# An antibody Fv against a tryptophan-bearing loop site on PhiA

A tryptophan, with its broad indole ring, is the most distinctive residue of this site on the cell wall protein PhiA from Mycosphaerellaceae. Methionines and an arginine lie in the loops around it.

Target sequence: MLLQTLLALTPLALASAIPQAPNTAIPTFGDRFGITATGPGITNIDLRAQAGRLYIGGPQTPHCENAARQDFATFVRYSDKTLYLFKYGPPPQQVWVDASGMGQGITGYANVDGNSTAPRNASWGAWEVDEGTGEVSFEGVGAKACPTGEEGRWSLWFSESEMPGWQSGCVDVGLRAYAAPARVACEYTTE

Starting antibody Fv: VH: EVQLQQSGAELARPGASVKLSCKASGYTFTDYLIQWVKQRPGQGLEWIGAILPANDATRYIQNFKGKATLTADKSSSTAYMQLSSLASEDSAVYYCARGLSVDYDYIIAYWGQGTSVTVSS VL: DIVMTQSPASLSMAIGEKVTIRCITSTDVRDNLNWYQQKPGEPPKLLISEGDKLQPGVPSRFSSSGYGTDFVFTIENMLSEDVADYYCLQYYKEIPTFGGGTKLEIK

Structure prediction before any mutation:
């Protein structure tokens, strides 16, 4: 009973300080991975997680292991089609999409602890990563990037509409999942 | 108090155009969709389309594409619907409407009094 | 567009009786369904939103239940003031659509 615990499973500085190899592997269930977006005006930009929402580019202020600074969000997915931010300990931070006419594909995350900040119509368990391409979709719907008014930062939406959320300037983006086994756990901001 | 005041009744000939107005008060005009609904005499409600005054974005149900044109004037807090190439089936009462709140814009809750359009040859 | 089948098209009921109106949607709308009452010469009035949320000032004899594609609107103990046309509206997709309406009359 005593011997299973102290093999520290996450070498700290190595994950955050060492350049990663180019994205070559499509992650499987339980793997740590990043997601990049590419489309008109958006070239290979990592997703970020800030204040309960997912963004393409822009700032994030997570609390990471060993105070590591990361300009990307790290995810884990499971065979039940759920998607989480990579975080140790409770509560889990689960990714949702509100595909209803009210949410129109807006995408975020929430602590799963009974104090949910997720929209009433949020959907949770429809995430897919294509095994051949690494493309990320939700309920078979591809992603859009919508301007936030901040240069270099777009909000993430899953919608077939050209104007999700009644927004102008949204573009289609391809989302590519890539394995990132050296990344460290972070707790992402919910406010 | 949210109010939507619509323009007066219209009498038009076939083939003409009319422009209906909907003046909003009691809230921040640019923050909410203005939605338009048709009702022919003795018949049901048909959703036509909506406009977001903040950016002039519009959506229309297919049957009204090319028939209705929605615009908004932010300075007067007034939304407009132009109906073109009028025919007898365009004779109806037309309502403008607003959603319950910014988070529930498709829960249509506030209605204008309606504008009657009569197309006669 | 989501097709809405509202039934019956007309209904005659005695005062005190239970009124039941159904709305069937062509695809899943979850709870994104409203009910409206319209009296002659008046604009529609929102009675119920989000499938079952009664609006302020609406009497508790009005209710609705359902989820997905099948919704039931009920008036317990009909009153003469309930004579009106009733409409469902779905707003789950980008283009909302109305049901065909139900004309409610006193028997």
């Amino acid at each position: 009973m005593l011997l299973q615990t102290l093999l520290a499973l996450t070498p700290l500085a190595l994950a955050s300080a060492i350049p990663q190899a180019p994205n070559t592997a499509i992650p499987t269930f339980g793997d740590r991975f990043g997601i990049t977006a590419t489309g008109p005006g958006i070239t290979n930009i990592d997703l970020r997680a800030q204040a309960g929402r997912l963004y393409i580019g822009g700032p994030q202020t997570p609390h990471c292991e060993n105070a590591a600074r990361q300009d990307f969000a790290t995810f884990v997915r499971y065979s039940d089609k759920t998607l989480y931010l990579f975080k140790y300990g409770p509560p889990p931070q689960q990714v949702w999409v509100d595909a209803s006419g009210m949410g129109q594909g807006i995408t975020g995350y929430a602590n799963v602890d009974g104090n949910s900040t997720a929209p009433r119509n949020a959907s949770w368990g429809a995430w897919e990563v294509d095994e051949g391409t690494g493309e990320v979709s939700f309920e078979g719907v591809g992603a859009k990037a919508c301007p936030t008014g901040e240069e270099g930062r777009w909000s993430l939406w899953f919608s077939e509409s050209e104007m999700p959320g009644w927004q102008s300037g949204c573009v289609d983006v391809g989302l590519r999942a890539y394995a990132a086994p050296a990344r460290v756990a972070c707790e992402y901001t919910t406010e | 108090e949210v109010q939507l005041q619509q323009s007066g009744a219209e009498l038009a000939r076939p083939g003409a155009s009319v422009k209906l107005s909907c003046k909003a008060s009691g809230y921040t005009f640019t923050d909410y969709l203005i939605q338009w609904v048709k009702q022919r005499p003795g018949q049901g409600l048909e959703w036509i389309g909506a406009i977001l005054p903040a950016n002039d974005a519009t959506r229309y149900i297919q049957n009204f594409k090319g028939k209705a044109t929605l615009t908004a004037d932010k300075s007067s807090s007034t939304a407009y619907m132009q109906l073109s190439s009028l025919a007898s089936e365009d004779s109806a009462v037309y309502y403008c409407a607003r959603g319950l709140s910014v988070d529930y814009d498709y829960i249509i809750a506030y209605w204008g009094q309606g504008t009657s359009v009569t197309v006669s040859s | 567009d989501i097709v809405m089948t509202q039934s019956p098209a007309s209904l005659s009921m005695a005062i005190g009786e239970k009124v039941t109106i159904r709305c069937i949607t062509s695809t899943d709308v979850r709870d994104n369904l409203n009910w409206y009452q319209q009296k002659p010469g008046e604009p529609p009035k929102l009675l119920i939103s989000e499938g079952d949320k009664l609006q302020p000032g609406v009497p508790s004899r009005f209710s609705s239940s359902g989820y997905g594609t099948d919704f039931v609107f009920t008036i317990e103990n009909m009153l003469s003031e309930d004579v009106a046309d009733y409409y469902c509206l779905q707003y789950y997709k980008e283009i909302p659509t109305f049901g065909g309406g139900t004309k409610l009359e006193i028997k």

Each effect described here rests on an interface score from a predicted structure, so structures and outcomes alike are computed, not measured. HC and LC mark the binder's heavy and light chains, each numbered sequentially, and residues without a prefix belong to the target.

At the start, HC residues surround W166, both chains touch M102, and the LC meets the loop from R120 to S123. Each step modifies the best design so far and is compared with it.

## HC 50 tryptophan, LC 53 methionine

Changing HC A to W at position 50 and LC K to M at position 53 makes the Fv much less likely to bind, by the model. No reliable pose emerges. HC A50 in CDR-H2 lies against W166, where a second indole may not fit. Removing the positive LC K53 from beside R120 could ease repulsion, but any benefit is hidden.

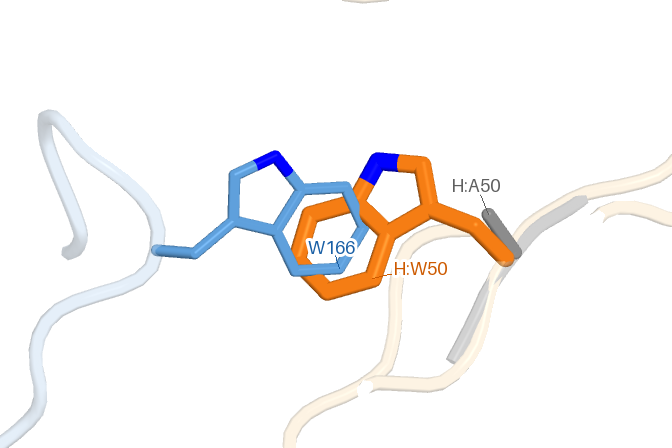
HC A to W at position 50 is overlaid on the earlier pose near W166, with the old side chain gray, the new one orange and target residues blue. The close-ups each come from a single predicted structure, whose polar contacts are dashed; only those that persist from model to model count as bonds in the text.

## HC 57 aspartate, HC 59 proline

HC A to D at position 57 with HC R to P at position 59 is far inferior by the score, and the model cannot place it confidently. HC A57 touches M163 and W166, unpromising neighbors for a charge. HC R59 rests on W166 and hydrogen-bonds to Q104 and the M163 backbone, bonds that proline cannot make. Either substitution could be responsible.

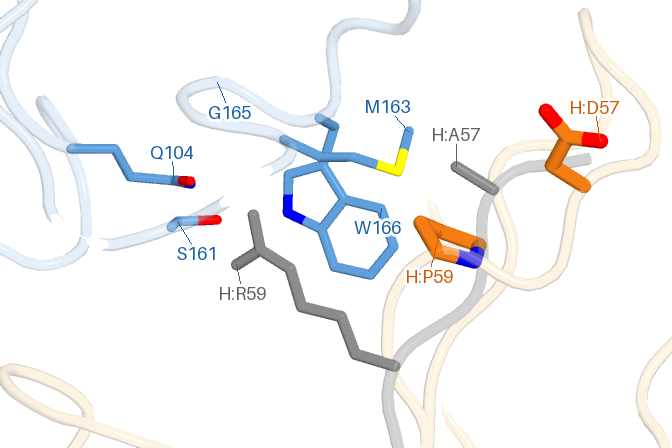
HC A to D at position 57 and R to P at position 59 are overlaid on the earlier pose near Q104, M163 and W166.

## HC 51 phenylalanine, HC 52 glutamate

The pairing of HC I to F at position 51 and HC L to E at position 52 is predicted to be very harmful. No dependable pose results. HC L52 offers W166 a nonpolar surface that glutamate would probably spoil. HC I51 only grazes W166, though a ring there might distort CDR-H2.

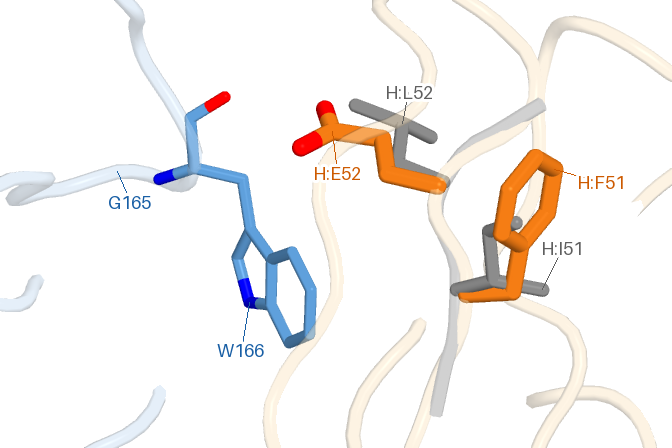
HC I to F at position 51 and L to E at position 52 are overlaid on the earlier pose beside G165 and W166.

## HC 33 tyrosine, HC 103 serine

With HC L to Y at position 33 and HC D to S at position 103, binding is much less likely, by the model. The pose is uncertain. HC L33 in CDR-H1 sits against W166, and tyrosine may crowd it. HC D103 hardly reaches M102 but could help shape CDR-H3.

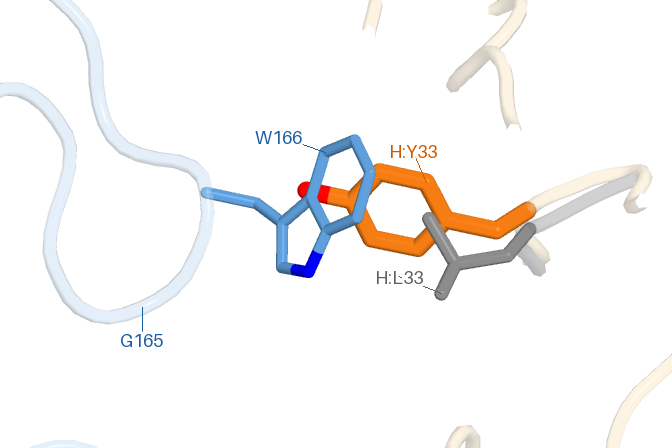
HC L to Y at position 33 is overlaid on the earlier pose beside G165 and W166.

## HC 106 histidine, LC 31 isoleucine

The score rates HC Y to H at position 106 plus LC D to I at position 31 as inferior. The histidine in CDR-H3 contacts G101 and M102 instead of W166, and HC A57 also leaves W166. In CDR-L1, isoleucine trades a salt bridge with R120 for packing on R120 and N121. New links from LC R30 to E139 and LC Y91 to G101 apparently fail to compensate.

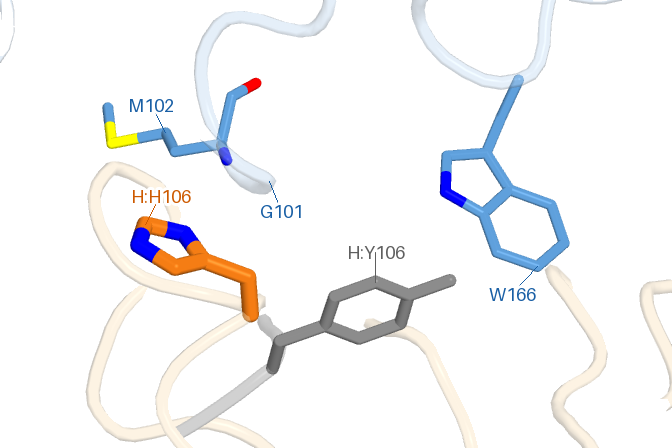
HC Y to H at position 106 is shown with G101, M102 and W166.

## HC 55 methionine, HC 58 leucine

HC N to M at position 55 and HC T to L at position 58 together prove very harmful in the prediction. The model finds no convincing pose. HC N55 hydrogen-bonds to the W166 backbone, and methionine lacks the amide to do so. HC T58 is marginal to the interface, so the lost bond is a plausible, unisolated cause.

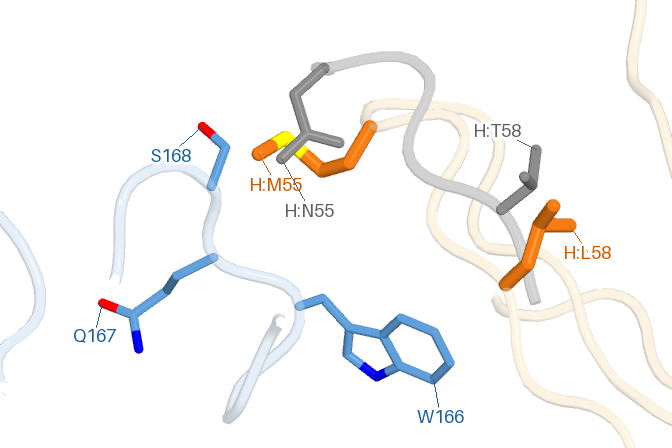
HC N to M at position 55 and T to L at position 58 are shown near W166, Q167 and S168.

## LC 30 histidine, LC 31 tyrosine

Substituting LC R to H at position 30 and LC D to Y at position 31 is predicted to be harmless, without a clear gain. Histidine keeps the hydrogen bond to S123 but drops the one to N121. Tyrosine packs on R120 and makes a backbone hydrogen bond with N121. R120 loses its salt bridges to LC D31 and LC E50 and gains one with LC D52, suggesting an adaptable edge. The starting design stays the best so far.

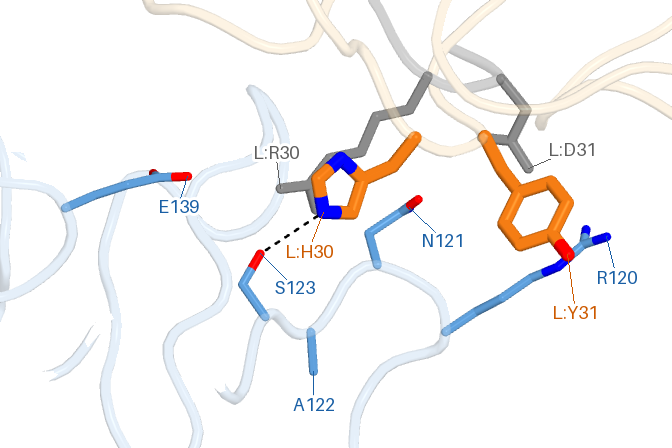
LC R to H at position 30 and D to Y at position 31 are shown with R120, N121 and S123.

## HC 106 isoleucine, LC 53 glycine

HC Y to I at position 106 with LC K to G at position 53 leaves the score about level. Isoleucine contacts M102 in place of W166, while glycine removes the like charge near R120. The links from LC R30 to E139 and LC Y91 to G101 reappear. A tyrosine against W166 thus seems dispensable, although opposing effects could be cancelling. Neither substitution is kept.

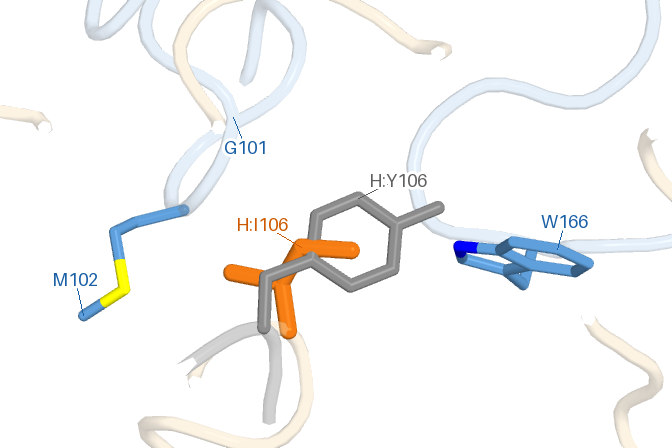
HC Y to I at position 106 is shown with G101, M102 and W166.

## HC 59 tyrosine, LC 32 glutamate

By the model, HC R to Y at position 59 plus LC N to E at position 32 is far less likely to bind. No trustworthy pose remains. Tyrosine probably cannot reproduce the arginine's bonds to Q104 and M163, and glutamate cannot donate a hydrogen bond as LC N32, the partner of N121, can.

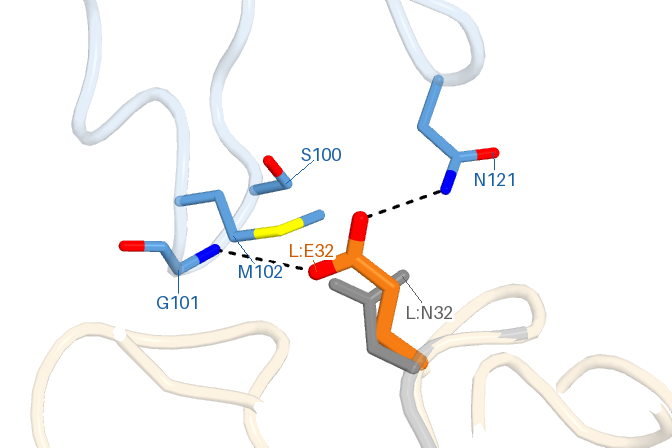
LC N to E at position 32 is shown with G101, M102 and N121.

## HC 104 aspartate, LC 51 alanine

HC Y to D at position 104 with LC G to A at position 51 is superior by the score and becomes the best design so far. The aspartate touches M102 as the tyrosine did, and LC position 51 in CDR-L2 makes no lasting target contact in either form. LC N32 gains a hydrogen bond to R120, but the substituted residues' own contacts do not explain the gain.

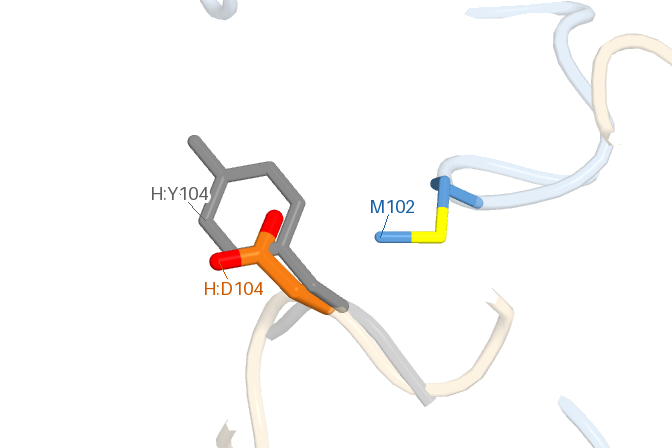
HC Y to D at position 104 is shown beside M102.

## HC 57 valine, HC 105 tryptophan

The model finds HC A to V at position 57 with HC D to W at position 105 more likely to bind, and both carry forward. Valine keeps the contacts with M163 and W166. Where HC D105 only brushed M102, tryptophan packs against M102, Q104 and W166 and hydrogen-bonds to the G101 backbone. HC R59 adds a bond to S161. The indole spanning two target loops is the likelier contributor, though it is not tested alone.

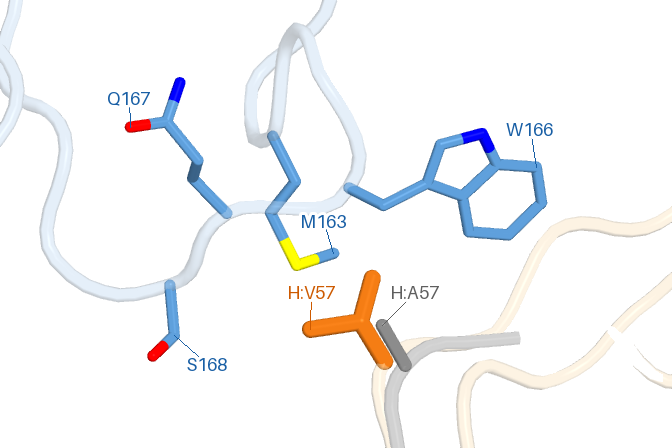
HC A to V at position 57 is shown near M163 and W166.

## HC 105 leucine, LC 92 phenylalanine

Changing HC W to L at position 105 and LC Y to F at position 92 is predicted to be harmful, so neither is kept. Leucine retains only a faint contact with M102. Phenylalanine in CDR-L3 preserves the packing on S100 and the backbone bond to G101. This points toward the missing indole, although LC R30 also loses a bond to the A122 backbone.

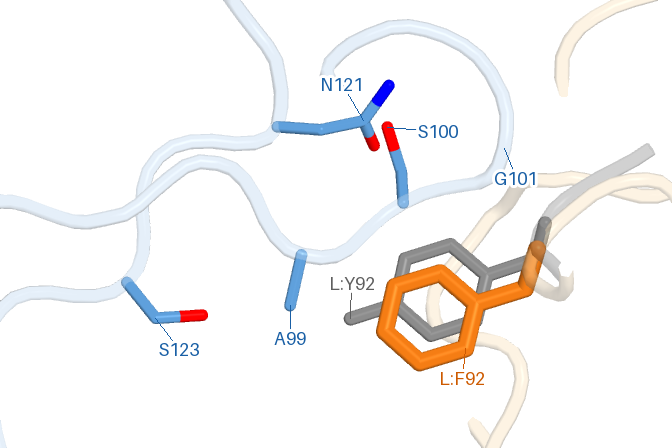
LC Y to F at position 92 is shown with S100, G101 and N121.

## LC 50 tyrosine, LC 95 proline

LC E to Y at position 50 with LC I to P at position 95 is predicted to be helpful, giving a new best design so far. Tyrosine gives up the salt bridge but packs against both R120 and M102, side chains that suit an aromatic face. Position 95 stays clear of the target, yet proline may shape CDR-L3, since neighboring LC E94 now hydrogen-bonds to Q104. LC N32 loses its bond to R120.

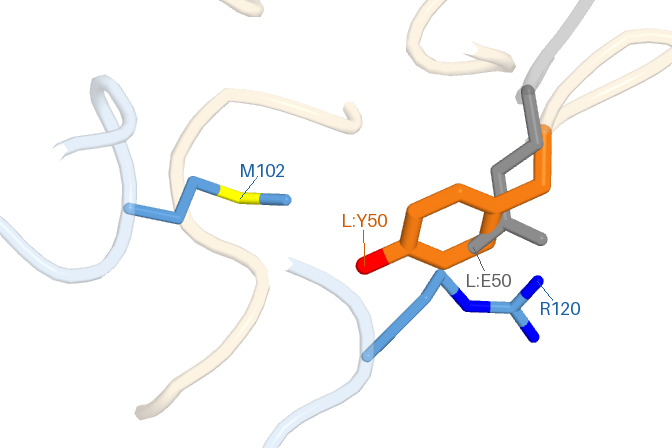
LC E to Y at position 50 is shown with M102 and R120.

## HC 55 leucine, HC 59 tryptophan

By the score, HC N to L at position 55 with HC R to W at position 59 is greatly inferior. Leucine loses the bond to the W166 backbone and scarcely touches it. Tryptophan still packs on W166 but lacks the bonds to Q104 and M163. Nonpolar bulk appears to be a poor replacement for these polar contacts.

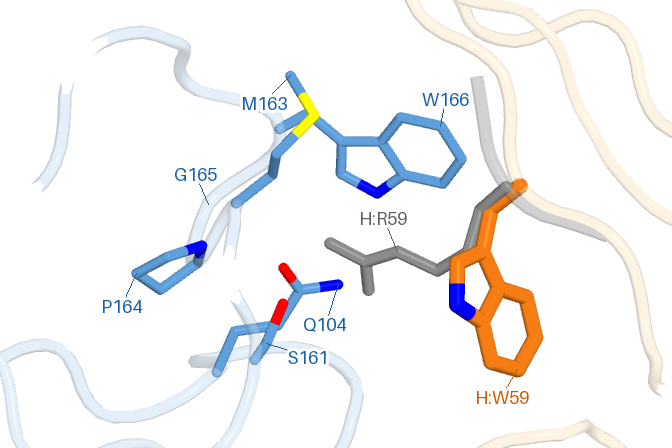
HC R to W at position 59 is shown with Q104, M163 and W166.

## HC 33 phenylalanine, LC 30 serine

HC L to F at position 33 plus LC R to S at position 30 makes binding far less likely, by the model. Phenylalanine still meets W166, but the short serine loses the arginine's hydrogen bonds to N121, A122 and S123. The bonds from HC W105 to G101 and LC E94 to Q104 also disappear. Crowding, lost reach or both may be responsible.

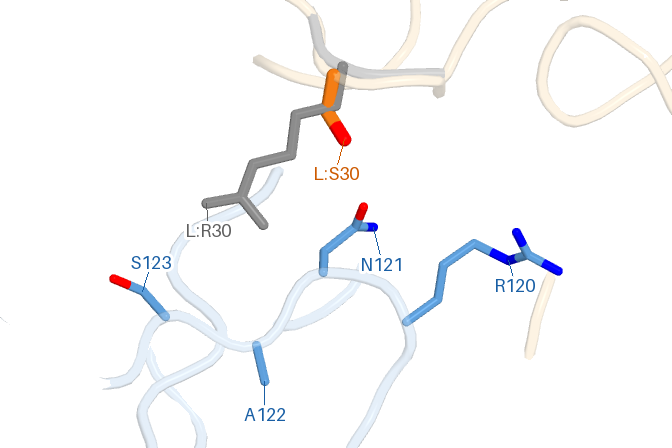
LC R to S at position 30 is shown with N121, A122 and S123.

## The resulting design

The best design overall carries HC V57, D104 and W105 with LC Y50, A51 and P95. It is far superior to the start by the score, and its predicted interface is confident.

Final sequence: VH: EVQLQQSGAELARPGASVKLSCKASGYTFTDYLIQWVKQRPGQGLEWIGAILPANDVTRYIQNFKGKATLTADKSSSTAYMQLSSLASEDSAVYYCARGLSVDDWYIIAYWGQGTSVTVSS VL: DIVMTQSPASLSMAIGEKVTIRCITSTDVRDNLNWYQQKPGEPPKLLISYADKLQPGVPSRFSSSGYGTDFVFTIENMLSEDVADYYCLQYYKEPPTFGGGTKLEIK

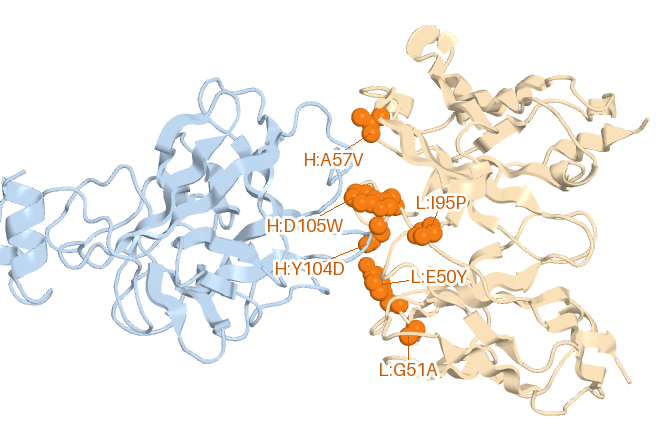
The final complex shows the target in pale blue, the binder in pale orange and the side chains that differ from the start as orange spheres.

## What PhiA wants from a binder

Since every step pairs two substitutions, preferences at single positions are inferences. Around W166, the predictions favor small or aliphatic side chains at HC L33, A50 and V57, with hydrogen bonds from HC N55 and R59. They favor aromatics beside M102: HC W105 reaching across to W166, LC Y50 reaching to R120, and LC Y91 and Y92 along the S100 to M102 loop. Near N121 and S123, they favor hydrogen-bonding residues such as LC R30 and N32, while R120 accepts varied partners.

The predictions argue against rings at HC 33 and 50, acids at HC 52 and 57, replacing HC N55 or R59, and shrinking HC W105 or LC R30.